# Designing a minibinder for Listeria exonuclease SbcC

The target is exonuclease SbcC from Listeria, possibly a single domain of it.

Target sequence: MNNQDQNLEKQLMELGKEEKKLKEELNTLNWEFDQFSSLQEMLSDSEFSSTSILFGETFKAPRTQILASRIDEIYKNQQTDSTEQTEKYLNTFFGQLTAEQALVSKRLLHVQAEKEQIQNQSINPR

Starting binder sequence: MKSVKEEVKEIKKEFIEMRKRLKKLIKKNKGSKKEYLESALNASLYFEFELKRLARRFKKSGGKDEELKEEIKELIKKMKDFAEEVEEFIEEN

Predicted starting complex, target first:
Amino acid sequence: MNNQDQNLEKQLMELGKEEKKLKEELNTLNWEFDQFSSLQEMLSDSEFSSTSILFGETFKAPRTQILASRIDEIYKNQQTDSTEQTEKYLNTFFGQLTAEQALVSKRLLHVQAEKEQIQNQSINPR
Amino acid sequence: MKSVKEEVKEIKKEFIEMRKRLKKLIKKNKGSKKEYLESALNASLYFEFELKRLARRFKKSGGKDEELKEEIKELIKKMKDFAEEVEEFIEEN
Repeated sequence: MNNQDQNLEKQLMELGKEEKKLKEELNTLNWEFDQFSSLQEMLSDSEFSSTSILFGETFKAPRTQILASRIDEIYKNQQTDSTEQTEKYLNTFFGQLTAEQALVSKRLLHVQAEKEQIQNQSINPR
Repeated sequence: MKSVKEEVKEIKKEFIEMRKRLKKLIKKNKGSKKEYLESALNASLYFEFELKRLARRFKKSGGKDEELKEEIKELIKKMKDFAEEVEEFIEEN
């Protein structure tokens, strides 16, 4: 194995590590999104305002759980703008989460394309 | 010049068509391309929720809150930029 083959093999190994990291990040973000989507659905239920549900105890995904706990505090304080404040927190979280999903998935696609290019160089060097 | 109400109506139509296209492409694709398309679909839902929230507040103001008007216009610009980004991805992949 010559030095060029060793360099390509090292590059493929480093890209493989990055790919695994990005897949794990994306899986975590997708888990948060699924939990957040459930929170949104529960809050949109017309019967929600008549119940005492502690959302902070309902969700396990860390970022969604923190969001849910903040919503519990908003309703506990019984402020006149609770609906507006809740919607603002939901939409801020929604925007941040979806931006992260898009960024990570785009980076993952780039890494996979780079791996394919290097693999093509080692098999069919043109 | 287009009114804010007309701009909101137009961008909503554009996003409905974009989501239909994204759903079809998601069915045809696998792997990381599918993951990006799903993320783009999620982001499109965020944009609609945020637009709905701002438009509702603007309507409650009787159409007279200039800060909300500017927020809506800025969001619509971001939505148009996003739709262009999605289109570029589809054309390149």

All structures and outcomes here come from computation, and none was measured in an experiment.

## Helix 2 opposite target E87 and N91

Problem: What does F49→S, in helix 2 of the binder, do to the starting design?

Solution: The mutation is strongly favored by the calculation. F49 only packs against target F94. Serine keeps that contact and adds hydrogen bonds to target N91, one involving the backbone. A small polar residue probably lets the helix approach the asparagine amide, which a phenyl ring cannot pair with in the same way. The S49 variant becomes the parent sequence, the baseline for comparison.

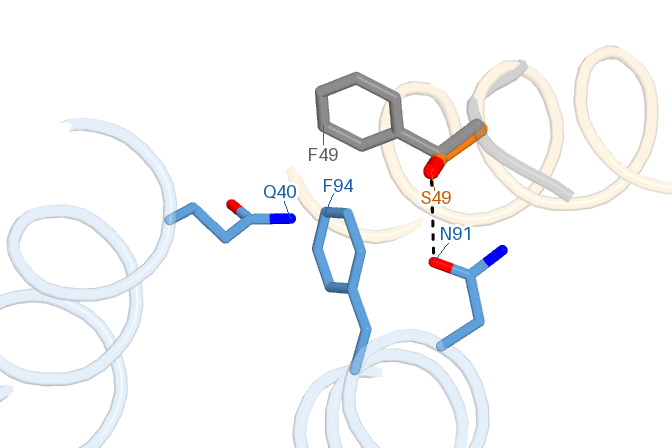
F49→S is shown with target Q40, N91 and F94, with the old side chain gray, the new one orange and target residues blue. Only one of the repeated predictions is pictured each time, with dashes for its possible hydrogen bonds; the text goes by what most predictions agree on, which may be fewer bonds.

Problem: One turn along the helix, how does R53→Y fare?

Solution: Predicted affinity is about unchanged. R53 forms a salt bridge with target E84 and lies against target E87 and K88. Tyrosine retains only the E87 contact, and binder R57 also loses its salt bridge to E84. The contacts do not explain why these losses cost so little. The parent sequence keeps R53.

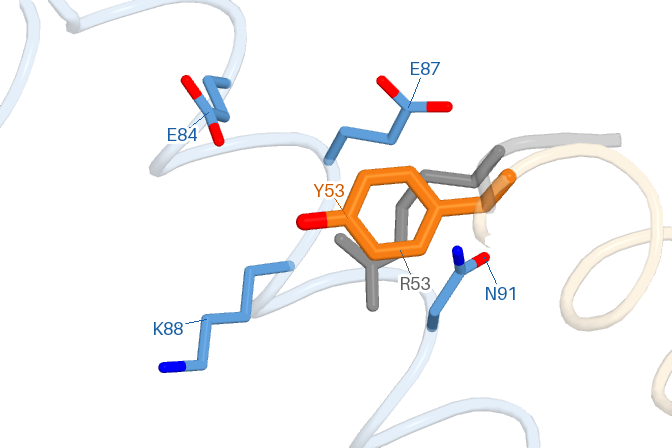
R53→Y is shown with target E84, E87, K88 and N91.

## Along the length of helix 2

Problem: What follows from S32→L, near the start of helix 2?

Solution: The variant scores far below the parent sequence. S32 rests against target L108 and L109 and hydrogen-bonds to target Q112. Leucine still meets both leucines and reaches target S105, but cannot make the hydrogen bond. Binder K33, Y36 and N42 gain packing, while the bonds from binder N42 to target Q101 and binder E50 to target N91 disappear, as does the contact of binder S49 with target F94. These distant changes suggest that the larger side chain shifts the whole helix. S32 stays.

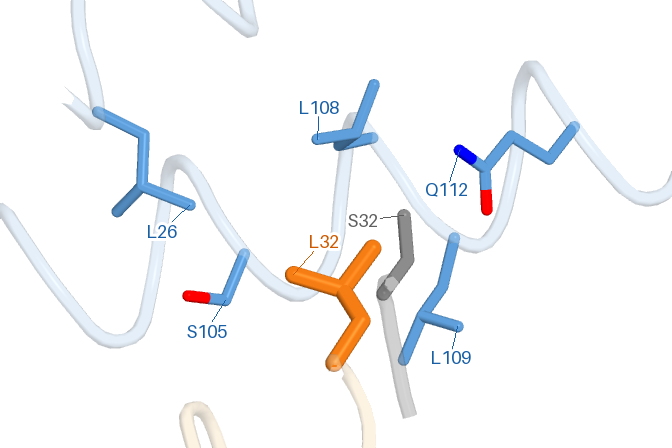
S32→L is shown with target L26, S105, L108, L109 and Q112.

Problem: How does the calculation treat L45→Y, midway along helix 2?

Solution: It is disfavored. Leucine and tyrosine both merely graze target F94. Elsewhere, binder Y36, N42 and Y46 gain contacts with target A102, T98 and N91 respectively, but binder S49 loses touch with target F94. The ring may nudge the helix without adding useful packing of its own, and the mutation is dropped.

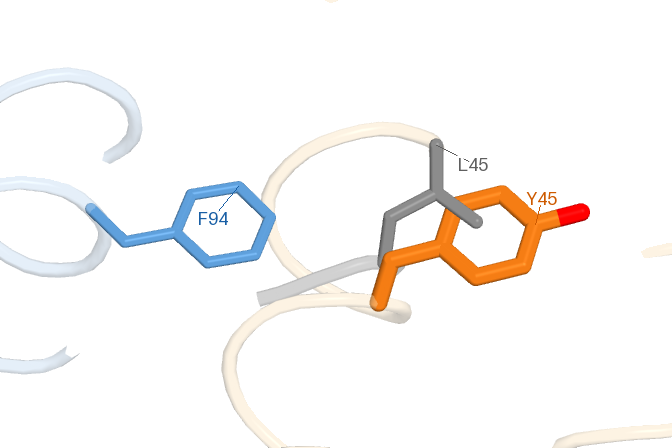
L45→Y is shown beside target F94.

Problem: What happens in the trial of S49→Y?

Solution: Predicted affinity falls sharply. Tyrosine packs against target N91 and F94, but serine's hydrogen bonds to N91 are gone. Both aromatic residues tried here fare much worse than serine, which suggests that a hydroxyl helps only on a short side chain. S49 is retained.

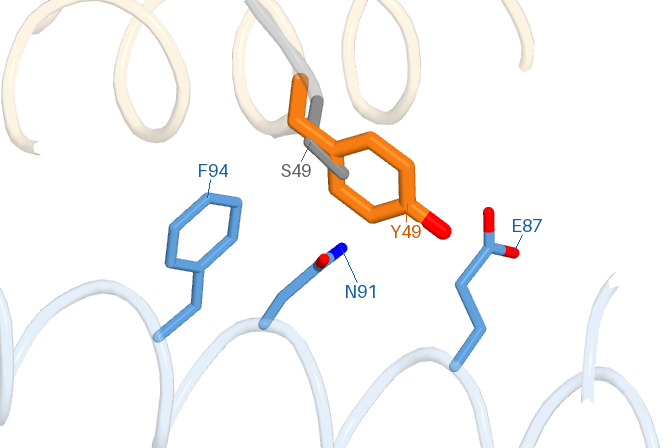
S49→Y is shown with target E87, N91 and F94.

Problem: Where does R53→H stand relative to the parent sequence?

Solution: It scores below it. Histidine hydrogen-bonds to target E87, but gives up arginine's packing and its salt bridge to target E84, and binder R57 loses its bridge too. Tyrosine lost the same bridges at no clear cost, so they cannot be the whole explanation. Perhaps arginine and tyrosine cover the surface near E87 better than the smaller histidine does. R53 remains.

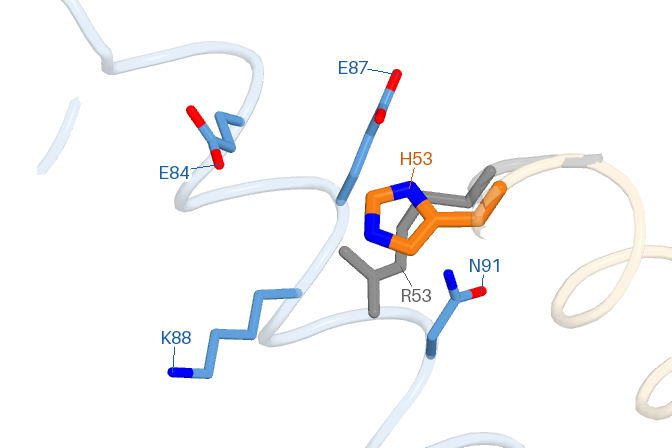
R53→H is shown with target E84, E87, K88 and N91.

## Polar and aromatic side chains of helix 2

Problem: What is the effect of E50→A?

Solution: The calculation strongly disfavors it. The E50 carboxylate accepts a hydrogen bond from target N91, which alanine's methyl group cannot do. The variant has no reliably predicted binding pose, so its contacts are unknown, but losing that bond is a plausible cause. The parent sequence keeps E50.

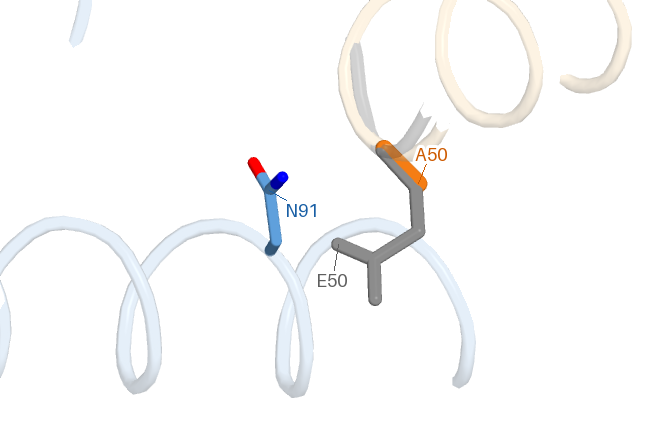
E50→A is laid onto the parent sequence's pose beside target N91.

Problem: How does N42→F, in the middle of helix 2, compare?

Solution: It scores far below the parent sequence. N42 lies against target F33 and hydrogen-bonds to target Q101. Phenylalanine could in principle pack with another aromatic ring, but it is bulkier and has no polar group for the glutamine. Either difference might explain why the calculation cannot place this variant with confidence. N42 is kept.

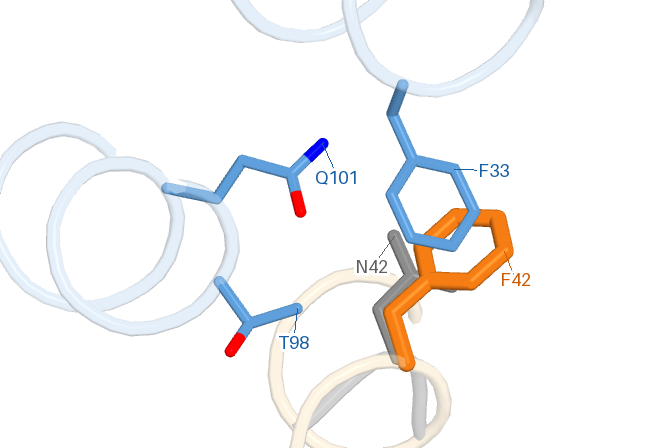
N42→F is overlaid on the parent sequence's pose with target F33, T98 and Q101.

Problem: What does Y46→L do to predicted affinity?

Solution: Predicted affinity drops steeply. Y46 packs against target F94 and G95, where glycine's lack of a side chain leaves room for a flat ring. Leucine is shorter and branched, and probably cannot cover the same patch. No dependable pose emerges to check this against, and Y46 stays.

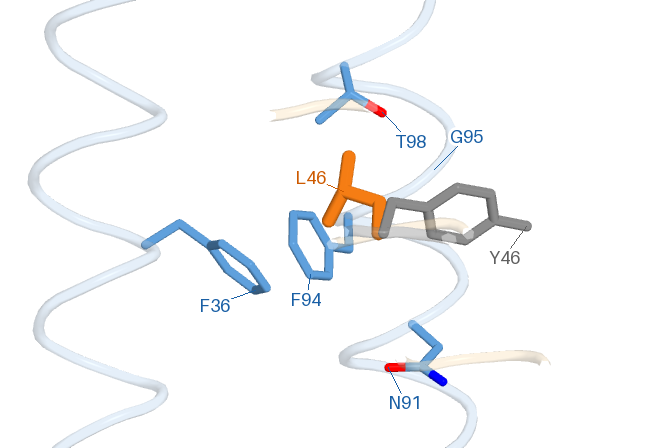
Y46→L is placed on the parent sequence's pose with target F36, N91, F94, G95 and T98.

Problem: What comes of Y36→Q, in the early part of helix 2?

Solution: This mutation is heavily disfavored by the calculation, and the binder's placement becomes uncertain. In the parent sequence Y36 packs against target K106, whose long hydrocarbon stem can suit an aromatic face. The flexible, polar glutamine presumably offers too little of that surface. The tyrosine is retained.

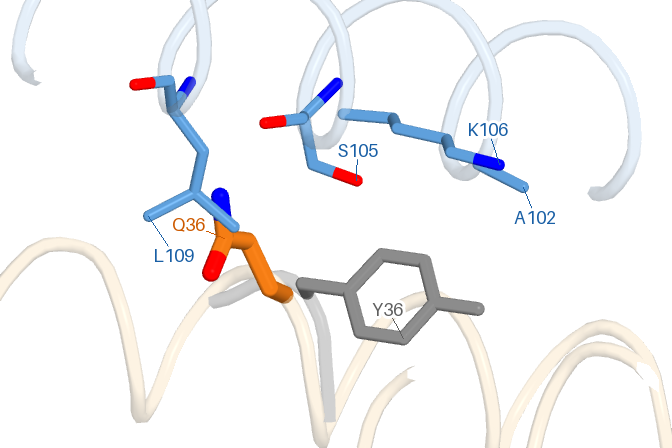
Y36→Q is laid onto the parent sequence's pose with target A102, S105, K106 and L109.

Problem: How does the binder respond to S32→K?

Solution: It scores far lower than the parent sequence, with no trustworthy pose. Lysine puts a long, charged chain where serine fits against target L108 and L109 and bonds to target Q112. Since leucine also fares poorly, the likeliest reading is that this site needs a small side chain with serine's hydrogen bond. S32 is left in place.

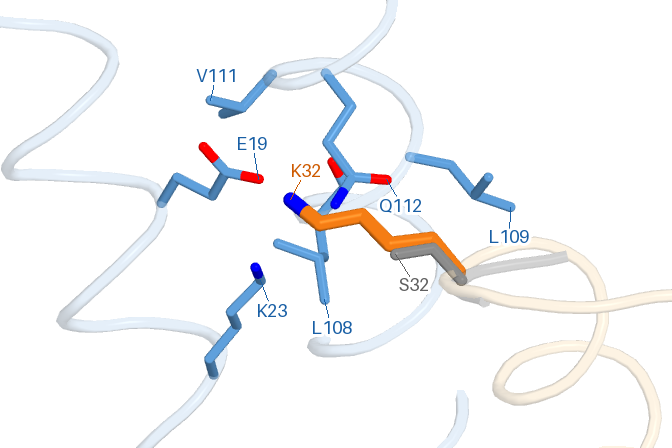
S32→K is overlaid on the parent sequence's pose with target E19, K23, L108, L109, V111 and Q112.

Problem: What does the trial of E50→H give?

Solution: Predicted affinity falls a long way, and the calculation settles on no convincing complex. Histidine can form hydrogen bonds, but differs from glutamate in shape, reach and charge. Together with the alanine result, this suggests that target N91 needs a precisely placed partner, and that polarity alone is not enough. E50 is kept.

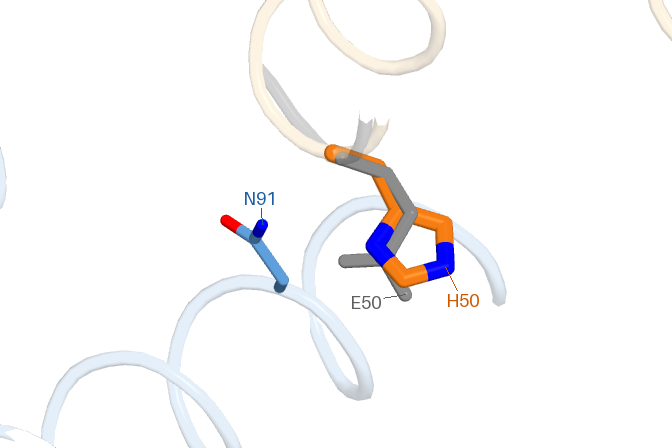
E50→H is placed on the parent sequence's pose beside target N91.

## The flank and early turns of helix 2

Problem: How does L45→G affect the design?

Solution: The mutation is favored by the calculation. Glycine, like leucine, makes only marginal contact with target F94, while neighboring binder Y46 gains packing against target N91. That contact also appeared with the disfavored Y45, so it does not explain the gain alone. The order of glycine, then leucine, then tyrosine suggests that less bulk lets the helix settle better, despite glycine's usual cost to helix stability. G45 joins S49 in the parent sequence.

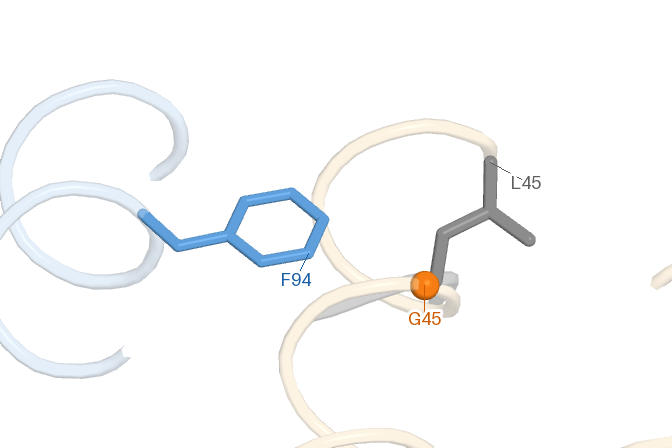
L45→G is shown beside target F94.

Problem: What is the outcome of K33→V, near the start of helix 2?

Solution: The variant scores about level with the parent sequence. Both lysine and valine only brush target L109, and binder Y46 loses its contact with target N91 at no evident cost. The positive charge at this position appears dispensable, but with nothing gained, K33 stays.

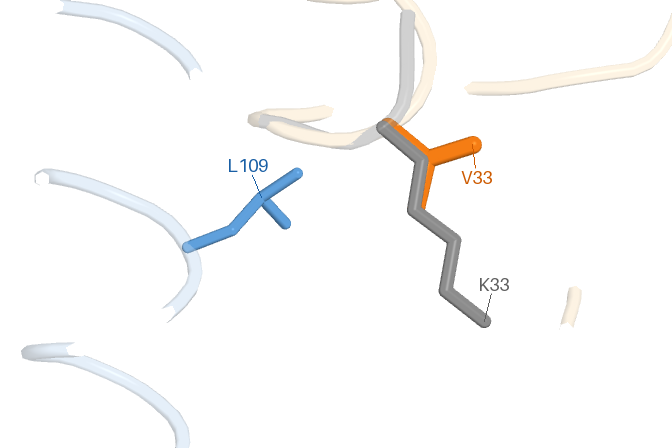
K33→V is shown beside target L109.

Problem: And how does K33→S fare at the same position?

Solution: It is strongly disfavored, and no pose can be assigned with confidence. Lysine's faint contact with target L109 does not account for so large an effect, and valine shows that the charge can go. Lysine and valine both carry more hydrocarbon than serine, which might support the binder's local structure, though that is speculation. The mutation is dropped.

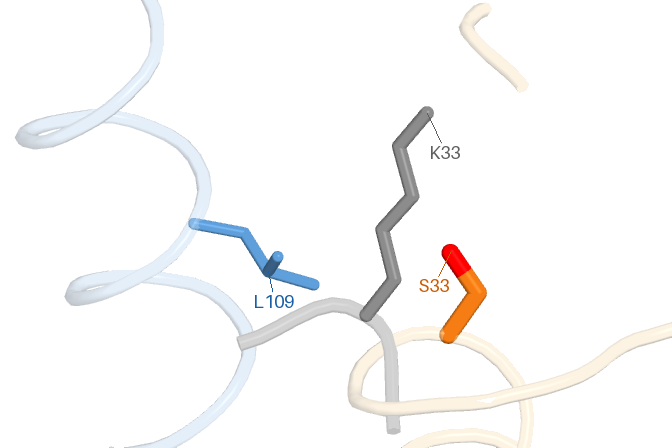
K33→S is shown beside target L109.

Problem: What does the calculation make of Y36→H?

Solution: It scores far below the parent sequence and yields no reliable pose. In the current parent sequence, Y36 packs against both target K106 and L109. Histidine is aromatic, but smaller and more polar. Taken with the glutamine result, this suggests that the site needs a broad, largely nonpolar ring. Y36 is retained.

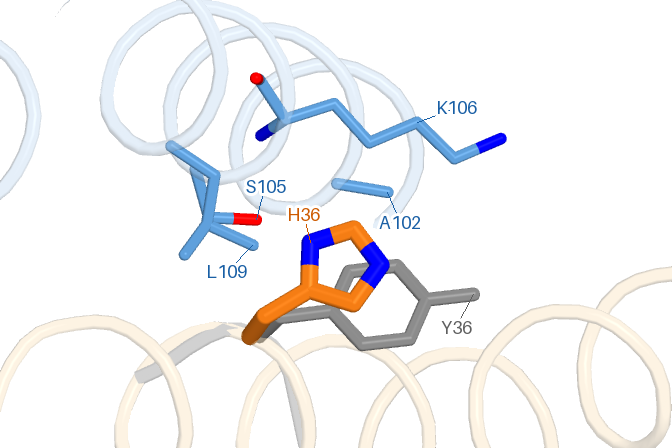
Y36→H is laid onto the parent sequence's pose with target A102, S105, K106 and L109.

## The whole interface

The best design carries F49→S + L45→G. It scores far above the starting design, and its interface is predicted with confidence.

Final binder sequence: MKSVKEEVKEIKKEFIEMRKRLKKLIKKNKGSKKEYLESALNASGYFESELKRLARRFKKSGGKDEELKEEIKELIKKMKDFAEEVEEFIEEN

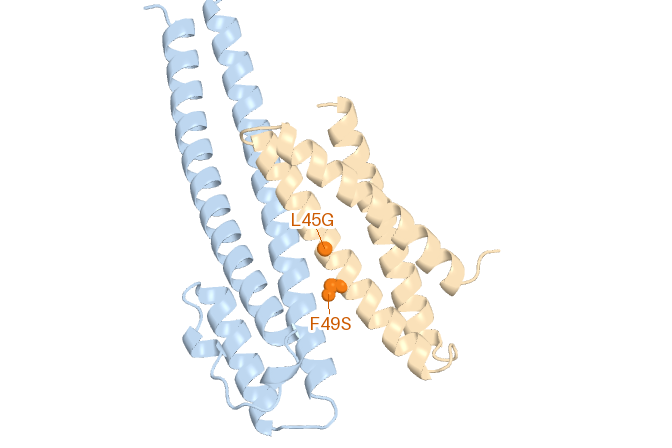
The final complex is shown with the target pale blue, the binder pale orange and the mutated positions 45 and 49 as orange spheres.

The predictions favor a binder that lays helix 2 along the target's helical surface, with short polar side chains at the close contacts. These are binder S32 at target Q112, N42 at target Q101 and S49 at target N91, where binder E50 adds another hydrogen bond. Between them, the predictions favor tyrosines: binder Y36 on target K106 and L109, and binder Y46 on target N91, F94 and G95. Binder position 45 does best with no side chain.

At one end, binder R53, R56 and R57 pair with target E84 and E87, although tyrosine serves about as well at position 53. Binder E35 meets target L26 and N30, and helix 3 brings binder E85 to target K106 and binder F89 to target L109. Of these, only position 53 was varied.

The calculations disfavor added bulk at binder positions 32, 42, 45 and 49, smaller replacements for Y36 or Y46, alanine or histidine at 50, histidine at 53 and serine at 33. Above all, they favor preserving the hydrogen bonds to target N91, Q101 and Q112 over trading them for extra packing.